# Antibody recognition of a bacterial molybdopterin synthase sulfur carrier subunit

Target sequence: MDVLYFAWVRERIGLPKERIETTAATVAELVEELKAREERYEAAFADLSALRVAVDQELTDFDAPLAGVREVAFFPPMTGG

Starting antibody Fv: VH: QVQLQESGPGLVKPSETLSLTCTVSGFSIDNGFWHWVRQAPGKGLEWLGVIYDEKYPFYNTPFTSRLTISVDTSKNQFSLKLSSVTAADTAVYYCARGGDDGETHWGQGTLVTVSS VL: EIVLTQSPDFQSVTPKEKVTITCRASQSVDDYLHWYQQKPDQSPKLLIKHASTLASGIPSRFSGSGSGTDFTLTINSLEAEDAATYYCQQSYGGLVTFGQGTKLEIK

The two are predicted to dock like this:
Amino acid sequence: MDVLYFAWVRERIGLPKERIETTAATVAELVEELKAREERYEAAFADLSALRVAVDQELTDFDAPLAGVREVAFFPPMTGG
Amino acid sequence: QVQLQESGPGLVKPSETLSLTCTVSGFSIDNGFWHWVRQAPGKGLEWLGVIYDEKYPFYNTPFTSRLTISVDTSKNQFSLKLSSVTAADTAVYYCARGGDDGETHWGQGTLVTVSS
Amino acid sequence: EIVLTQSPDFQSVTPKEKVTITCRASQSVDDYLHWYQQKPDQSPKLLIKHASTLASGIPSRFSGSGSGTDFTLTINSLEAEDAATYYCQQSYGGLVTFGQGTKLEIK
Repeated sequence: MDVLYFAWVRERIGLPKERIETTAATVAELVEELKAREERYEAAFADLSALRVAVDQELTDFDAPLAGVREVAFFPPMTGG
Repeated sequence: QVQLQESGPGLVKPSETLSLTCTVSGFSIDNGFWHWVRQAPGKGLEWLGVIYDEKYPFYNTPFTSRLTISVDTSKNQFSLKLSSVTAADTAVYYCARGGDDGETHWGQGTLVTVSS
Repeated sequence: EIVLTQSPDFQSVTPKEKVTITCRASQSVDDYLHWYQQKPDQSPKLLIKHASTLASGIPSRFSGSGSGTDFTLTINSLEAEDAATYYCQQSYGGLVTFGQGTKLEIK
């Protein structure tokens, strides 16, 4: 699947996107897999309350299933409007 | 200084497409999150949607079938298209910059009237 | 959808009095609750971000409190220029919603 990073998440990770092969069943499991890679991933995902996620362009939460998913996007929350 | 300015037709016929452009100055459009918000006369604020990067719009649920938000980075602009309009779409339309940094910037708003 | 319900809808107040406006969320929004002021024929202006942090340039008579589902905006000594409509806004769920607004008028 493709994993996309936006705004300060992109800056912390150092990539706008990457292709990932994973057996993670949920977004939360994918996040733990990513955090285990390198310190930049651990730093980016340290506080999930500072993050939002979209699965196949639909806003959702971190317990969302990944079966059949093509892309996951991580970005900071909006503050205003 | 950062400025946002809405532009577009102030009158749109029913069933047609409402089209607005927000011109951003003093800031690059790839730095922030770009919103459209509207306010019907005498009513409250209604959030329409946002675009992150030129690829990732999120729309308020009632508008998912009619609303498109897009970015033109070469012109430092983002745009709203709302199809199949009715009188209920008459409102002042605002563009706005927001994000997780706590700063917000709003356009002055433009009235769009939907009438025959 | 996260619904924000403000109270009261309308309040007529005397200058120098303390004013309290509440916002209740249909589910927890943590501290991703913001307050806006809108004067007639003007764009909204951010007053309070993240429940309790004053936005840049906002007078200290404004304050915010709360977390989760119950939030309060306070104006400690109302001034005539504070006559406006006030909105709460959440950004927790990824989709933004606004409260219905609270109109303050000066007696």

The site on this sulfur carrier subunit combines a largely hydrophobic strand surface, including F6, A54, A73 and F75, with the C-terminal tail from P76 to G81. W8 and R10 lie in a nearby helix.

Binder residues carry H: or L: for the heavy or light chain, and target residues have no prefix. Numbering is sequential along each chain. All structures and binding effects are computed rather than measured. Each mutant is compared with the baseline, the best design up to that point.

## Mutant 1

Engagement of the target by the H:D53S and H:G99S mutant is predicted to persist about unchanged, so the baseline stays. In CDR-H2, H:S53 still lies against F6 but loses the salt bridge to R10. In CDR-H3, H:S99 gives up a backbone hydrogen bond to T79. Either these bonds matter little, or a new one from H:Y52 to the P76 backbone compensates.

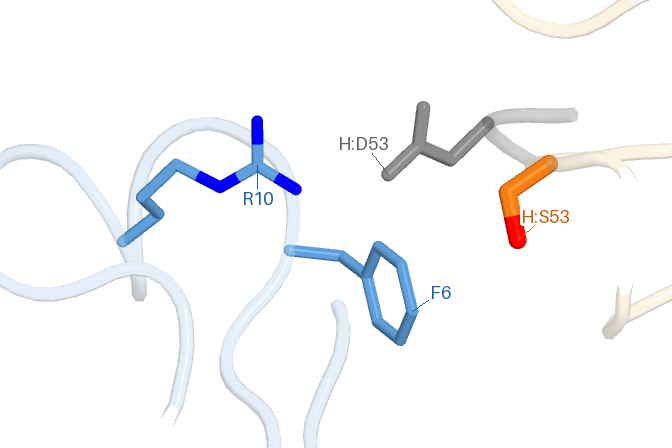
H:D53S beside F6 and R10, with the old side chain gray, the new one orange and target residues blue. In every panel, a dashed line is a polar contact in that particular model; the discussion ignores those that don't recur across predictions.

## Mutant 2

Once H:Y56F, H:G99W and L:G94I are introduced, binding is expected to fall far below the baseline. The mutant cannot be placed reliably on the target, so its contacts are unknown. Phenylalanine lacks the hydroxyl through which H:Y56 of CDR-H2 bonds to E71, and bulky replacements for the CDR-H3 and CDR-L3 glycines may crowd the tail.

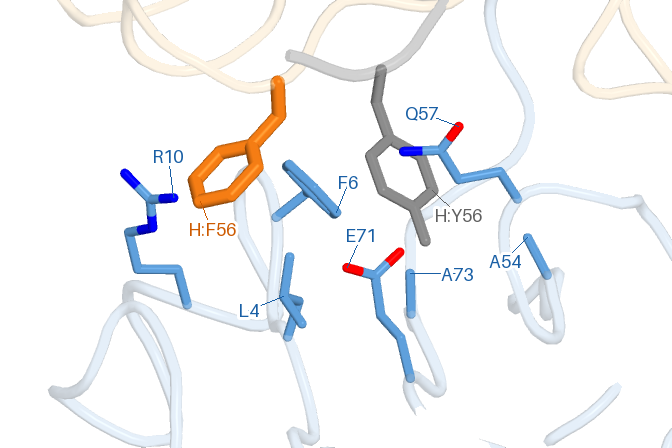
H:Y56F with F6, Q57, E71 and A73.

## Mutant 3

When H:Y52W, H:D100T and L:G94L are modeled, the complex is destabilized. In the baseline, H:Y52 rests on F75 and M78, H:D100 meets W8, and L:G94 grazes L59 and M78. Crowding around M78 is plausible, but no trustworthy structure emerges to identify a cause.

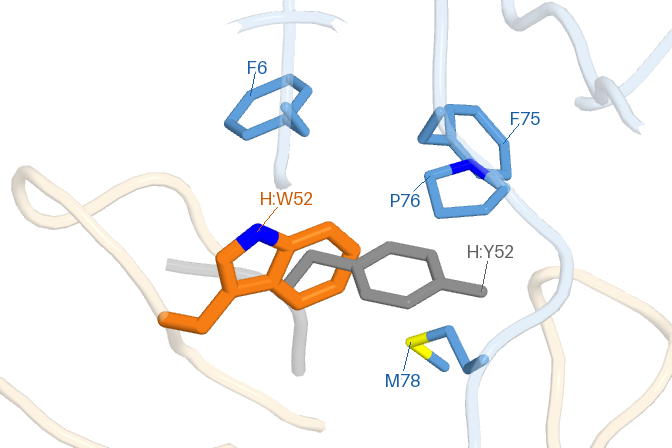
H:Y52W with F6, F75, P76 and M78.

## Mutant 4

With L:V96N, the predicted interaction is essentially undisturbed, and the edit is not adopted. The CDR-L3 valine presses against M78, whereas asparagine only brushes M78 and G80. This particular hydrophobic contact appears dispensable.

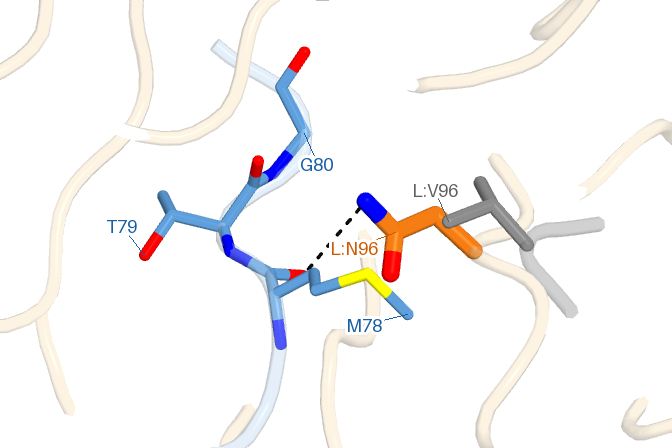
L:V96N with M78, T79 and G80.

## Mutant 5

In terms of predicted binding, H:Y52L is a large improvement, and this mutant becomes the baseline. The CDR-H2 leucine keeps the contacts with F75 and M78 and adds F6. A compact, nonpolar side chain probably fits this hydrophobic cluster better than a rigid ring with a polar tip.

Elsewhere, H:H35 gains a hydrogen bond to the T79 backbone, and H:F58 exchanges A54 for M78. The salt bridge from H:D53 to R10 disappears, again suggesting that it is not essential.

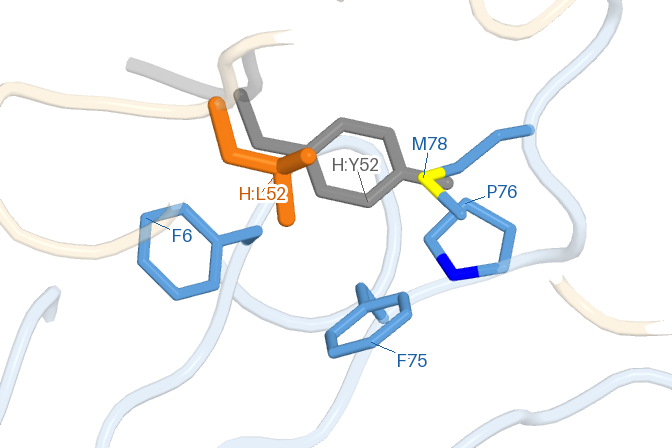
H:Y52L with F6, F75, P76 and M78.

## Mutant 6

Engagement by the H:G99D and H:T104S mutant is predicted to wane. Within CDR-H3, H:D99 gains a backbone hydrogen bond to T79, but H:S104, lacking threonine's methyl group, retains only a light touch on G81. Neighboring H:D100 also loses its packing and hydrogen bond with W8. These losses may outweigh the new bond.

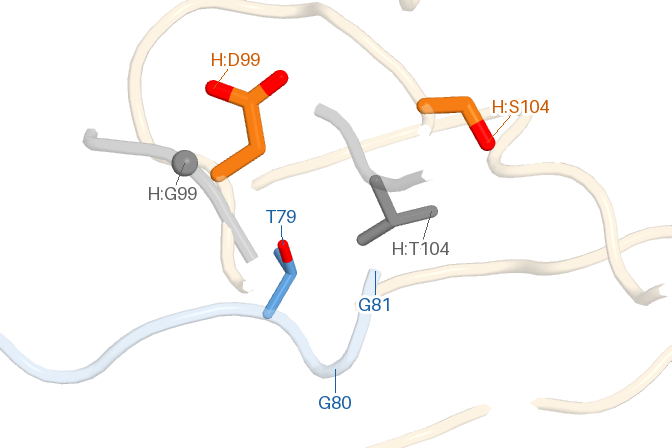
H:T104S and H:G99D with T79, G80 and G81.

## Mutant 7

Once H:D53S and H:T104S are combined, binding is expected to decrease relative to the baseline. H:S53 preserves the contact with F6, while H:S104 trades packing against G81 for a hydrogen bond to its backbone. Because mutant 6 shares H:T104S, suspicion falls on the missing methyl group, although neither mutant isolates it.

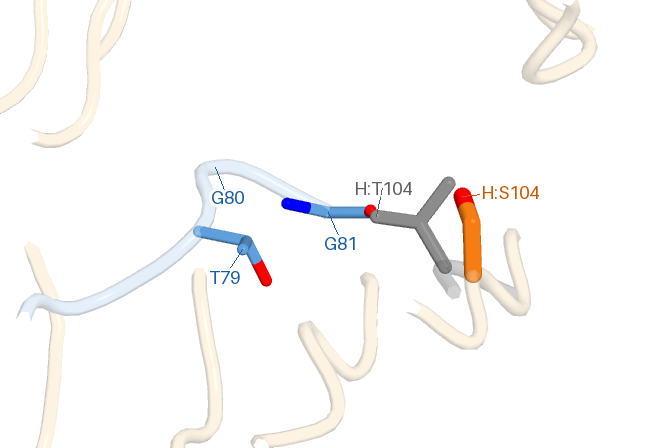
H:T104S with T79, G80 and G81.

## Mutant 8

When H:G102P and L:G94A are modeled, the complex becomes less stable. H:P102 in CDR-H3 loses a faint contact with T79, and L:A94 skims L59 and M78 just as glycine does. The contacts explain little, though either loop may need glycine's backbone freedom.

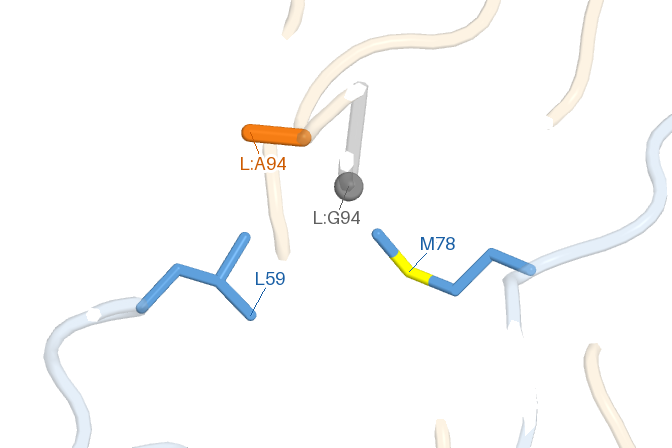
L:G94A with L59 and M78.

## Mutant 9

Due to H:D53S, L:G93S and L:V96N, the predicted interaction is reinforced, and all three enter the baseline. H:S53 stays on F6, and L:S93, like the glycine it replaces, has no lasting contact. L:N96 exchanges valine's packing, here against G80, for a hydrogen bond to the M78 backbone. H:W47 and L:Q89 gain bonds to the G81 backbone.

Polar partners plausibly suit the tail's exposed backbone. However, L:V96N alone is neutral in mutant 4, so the credit stays with the combination.

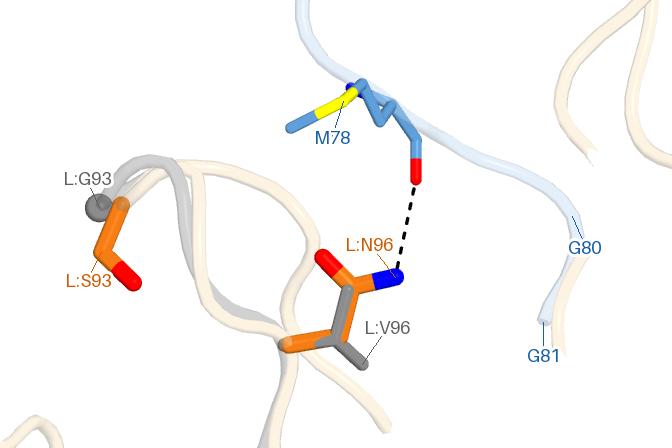
L:V96N and L:G93S with M78, G80 and G81.

## Mutant 10

In terms of computed binding, H:G99D with L:Y32I improves on the baseline, and both edits are carried forward. In CDR-L1, isoleucine takes over tyrosine's contact with the nonpolar ring of P77. Neither H:G99 nor H:D99 holds the target steadily. Framework H:V37 now meets G81, while H:H35 loses contact with M78. These shifts do not clearly account for the gain.

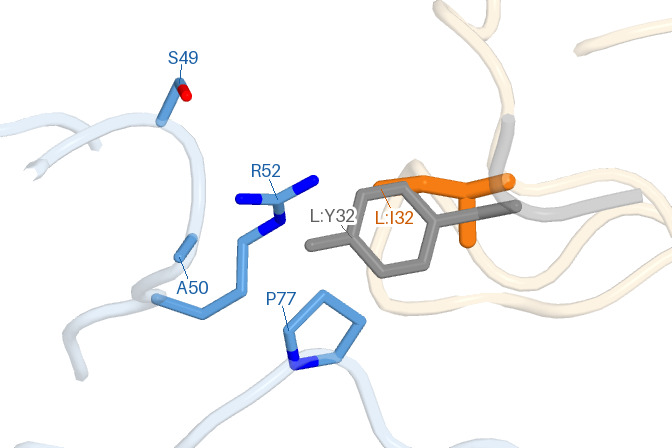
L:Y32I with S49, A50, R52 and P77.

## Mutant 11

Engagement by the L:S91D and L:L95Y mutant is predicted to wane sharply. In CDR-L3, L:D91 keeps serine's contacts with T79 and adds hydrogen bonds to the M78 and T79 backbone, while L:Y95 firms up a marginal contact with L59. Yet H:W47 and L:Q89 lose their bonds to G81. Enclosing a carboxylate beside the tail may be costly, although the larger tyrosine could also be responsible.

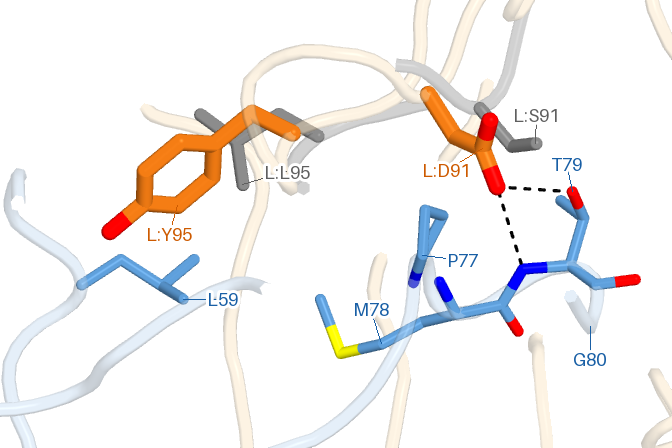
L:S91D and L:L95Y with L59, M78 and T79.

## Mutant 12

Once H:D99S is made, binding is expected to stay roughly level with the baseline, which keeps aspartate. Serine brushes T79, where aspartate has no persistent contact, and H:V37 loses its packing against G81. The negative charge seems unnecessary, hinting that L:Y32I matters more in mutant 10.

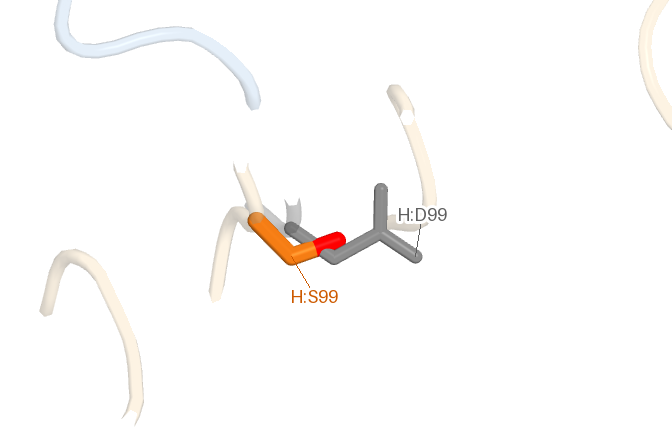
H:D99S, with no target residue close enough to be drawn.

## Mutant 13

When H:T104V and L:A55E are modeled, the complex is practically unaffected, and neither edit is kept. Valine sits against G80 as threonine does, suggesting that their shared branched shape matters more than the hydroxyl. In CDR-L2, neither L:A55 nor L:E55 makes a steady contact.

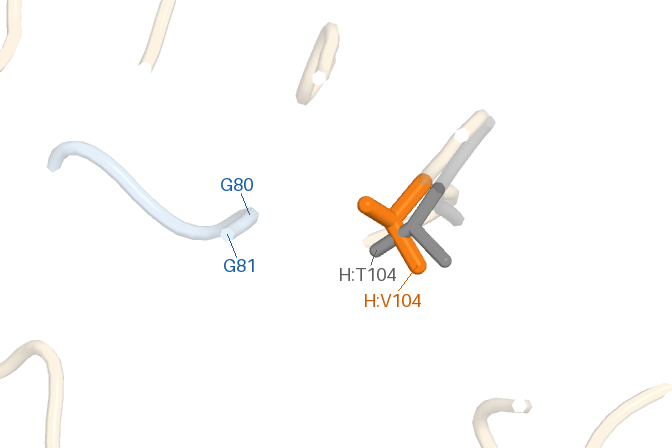
H:T104V with G80 and G81.

## Mutant 14

Due to H:H35Y, H:L52D and L:S91L, the predicted interaction is severely undermined. No dependable arrangement of the complex emerges, so only the baseline contacts offer clues. Aspartate would bring charge to F6, F75 and M78, and leucine cannot reproduce the side-chain hydrogen bond from L:S91 to T79. Tyrosine may overfill the space that H:H35 of CDR-H1 occupies beside G80 and G81.

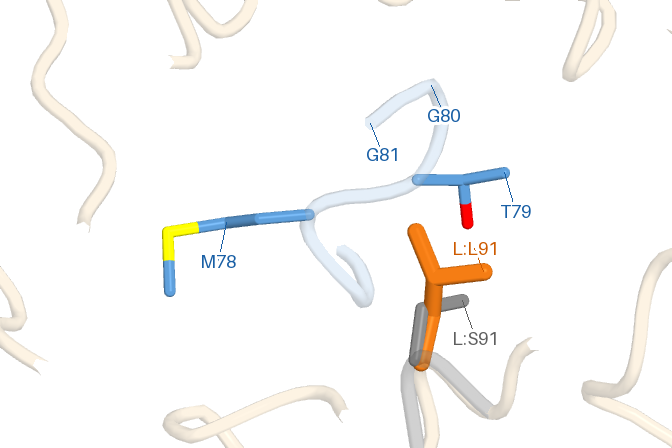
L:S91L with M78 through G81, shown with the mutant laid onto the baseline's pose.

## Mutant 15

In terms of predicted binding, H:H35V with H:L52I is a large step backward. H:V35 loses histidine's hydrogen bond to T79 and its packing against G80 and G81, merely grazing M78. H:I52 keeps F6 and F75 but loses M78, perhaps because it branches closer to the backbone. H:V37 and H:W47 also release G81. A loosened tail is the likely cause, and either edit could contribute.

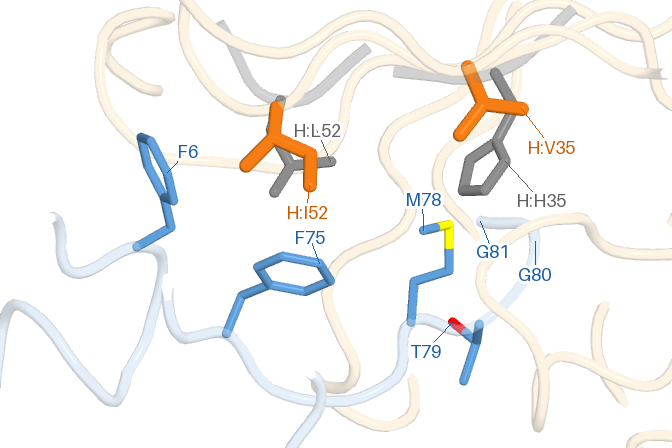
H:L52I and H:H35V with F6, F75 and M78 through G81.

## Mutant 16

Engagement by the H:Y56W, H:T104A and L:N96S mutant is predicted to weaken greatly. Tryptophan covers the same residues as tyrosine but lacks the hydrogen bond to E71. H:A104 scarcely reaches the terminal glycines, L:S96 loses the bond to the M78 backbone, and L:S91 no longer bonds to T79. The costs of these losses cannot be separated.

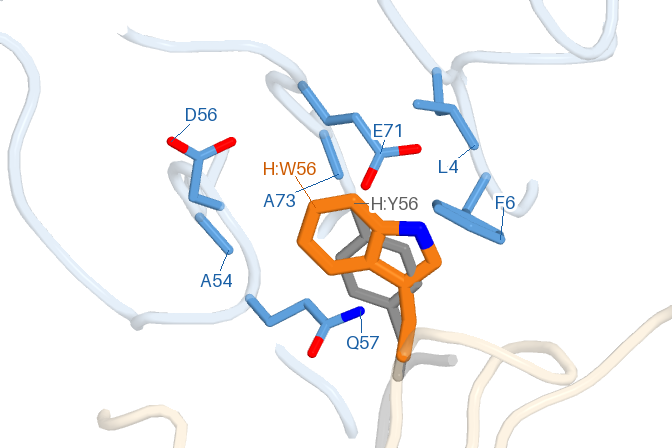
H:Y56W with L4, F6, A54, Q57, E71 and A73.

## Mutant 17

Once H:G98S and L:S91G are introduced, binding is expected to drop below the baseline. L:G91 gives up serine's packing and hydrogen bond with T79. In CDR-H3, H:S98 touches the tail only lightly, as glycine does, while H:H35 loses its bond to T79 and its contact with G80. Poorer support for T79 probably contributes.

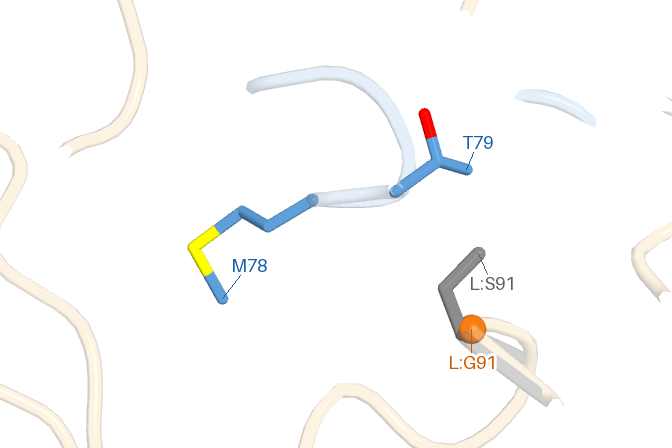
L:S91G with M78 and T79.

## What the target wants from a binder

The best design is mutant 10, which carries H:Y52L, H:D53S, H:G99D, L:Y32I, L:G93S and L:V96N. It is predicted to bind far better than the starting Fv, and its interface is modeled with confidence.

Final sequence: VH: QVQLQESGPGLVKPSETLSLTCTVSGFSIDNGFWHWVRQAPGKGLEWLGVILSEKYPFYNTPFTSRLTISVDTSKNQFSLKLSSVTAADTAVYYCARGDDDGETHWGQGTLVTVSS VL: EIVLTQSPDFQSVTPKEKVTITCRASQSVDDILHWYQQKPDQSPKLLIKHASTLASGIPSRFSGSGSGTDFTLTINSLEAEDAATYYCQQSYSGLNTFGQGTKLEIK

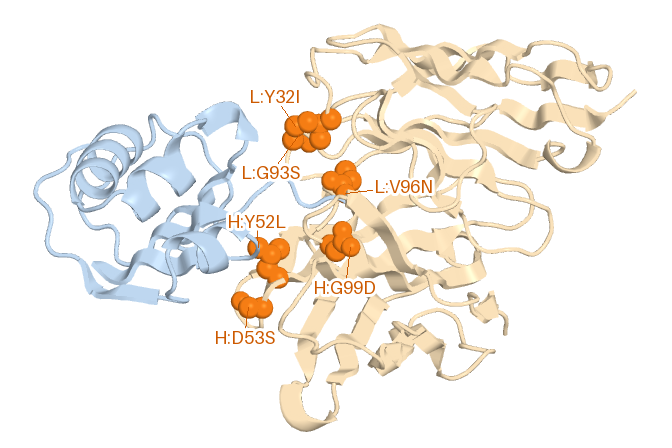
The final complex, with the target pale blue, the binder pale orange and side chains that differ from the start as orange spheres.

On the strand surface, the predictions favor well-fitted hydrophobic side chains. The clearest case is H:L52 against F6, F75 and M78, the only gain traced to a single edit. Aromatic H:F58 and H:Y56 extend the coverage, with the tyrosine also bonding to E71. A salt bridge to R10 appears optional.

Along the tail, they favor nonpolar contact with P77, as from L:I32, and neutral hydrogen-bonding partners farther on: L:N96 for M78, H:H35 and L:S91 for T79, and H:W47 and L:Q89 for G81. A small branched residue, threonine or valine, suits H:104, while H:99 accepts aspartate or serine.

The cautions all come from combined edits. The predictions disfavor replacing H:H35, H:Y56 or L:S91, shrinking H:T104, enlarging L:G94, or placing tryptophan, aspartate or even isoleucine at H:52. Overall, they favor a binder that covers the hydrophobic surface snugly while leaving the tail room to form its hydrogen bonds.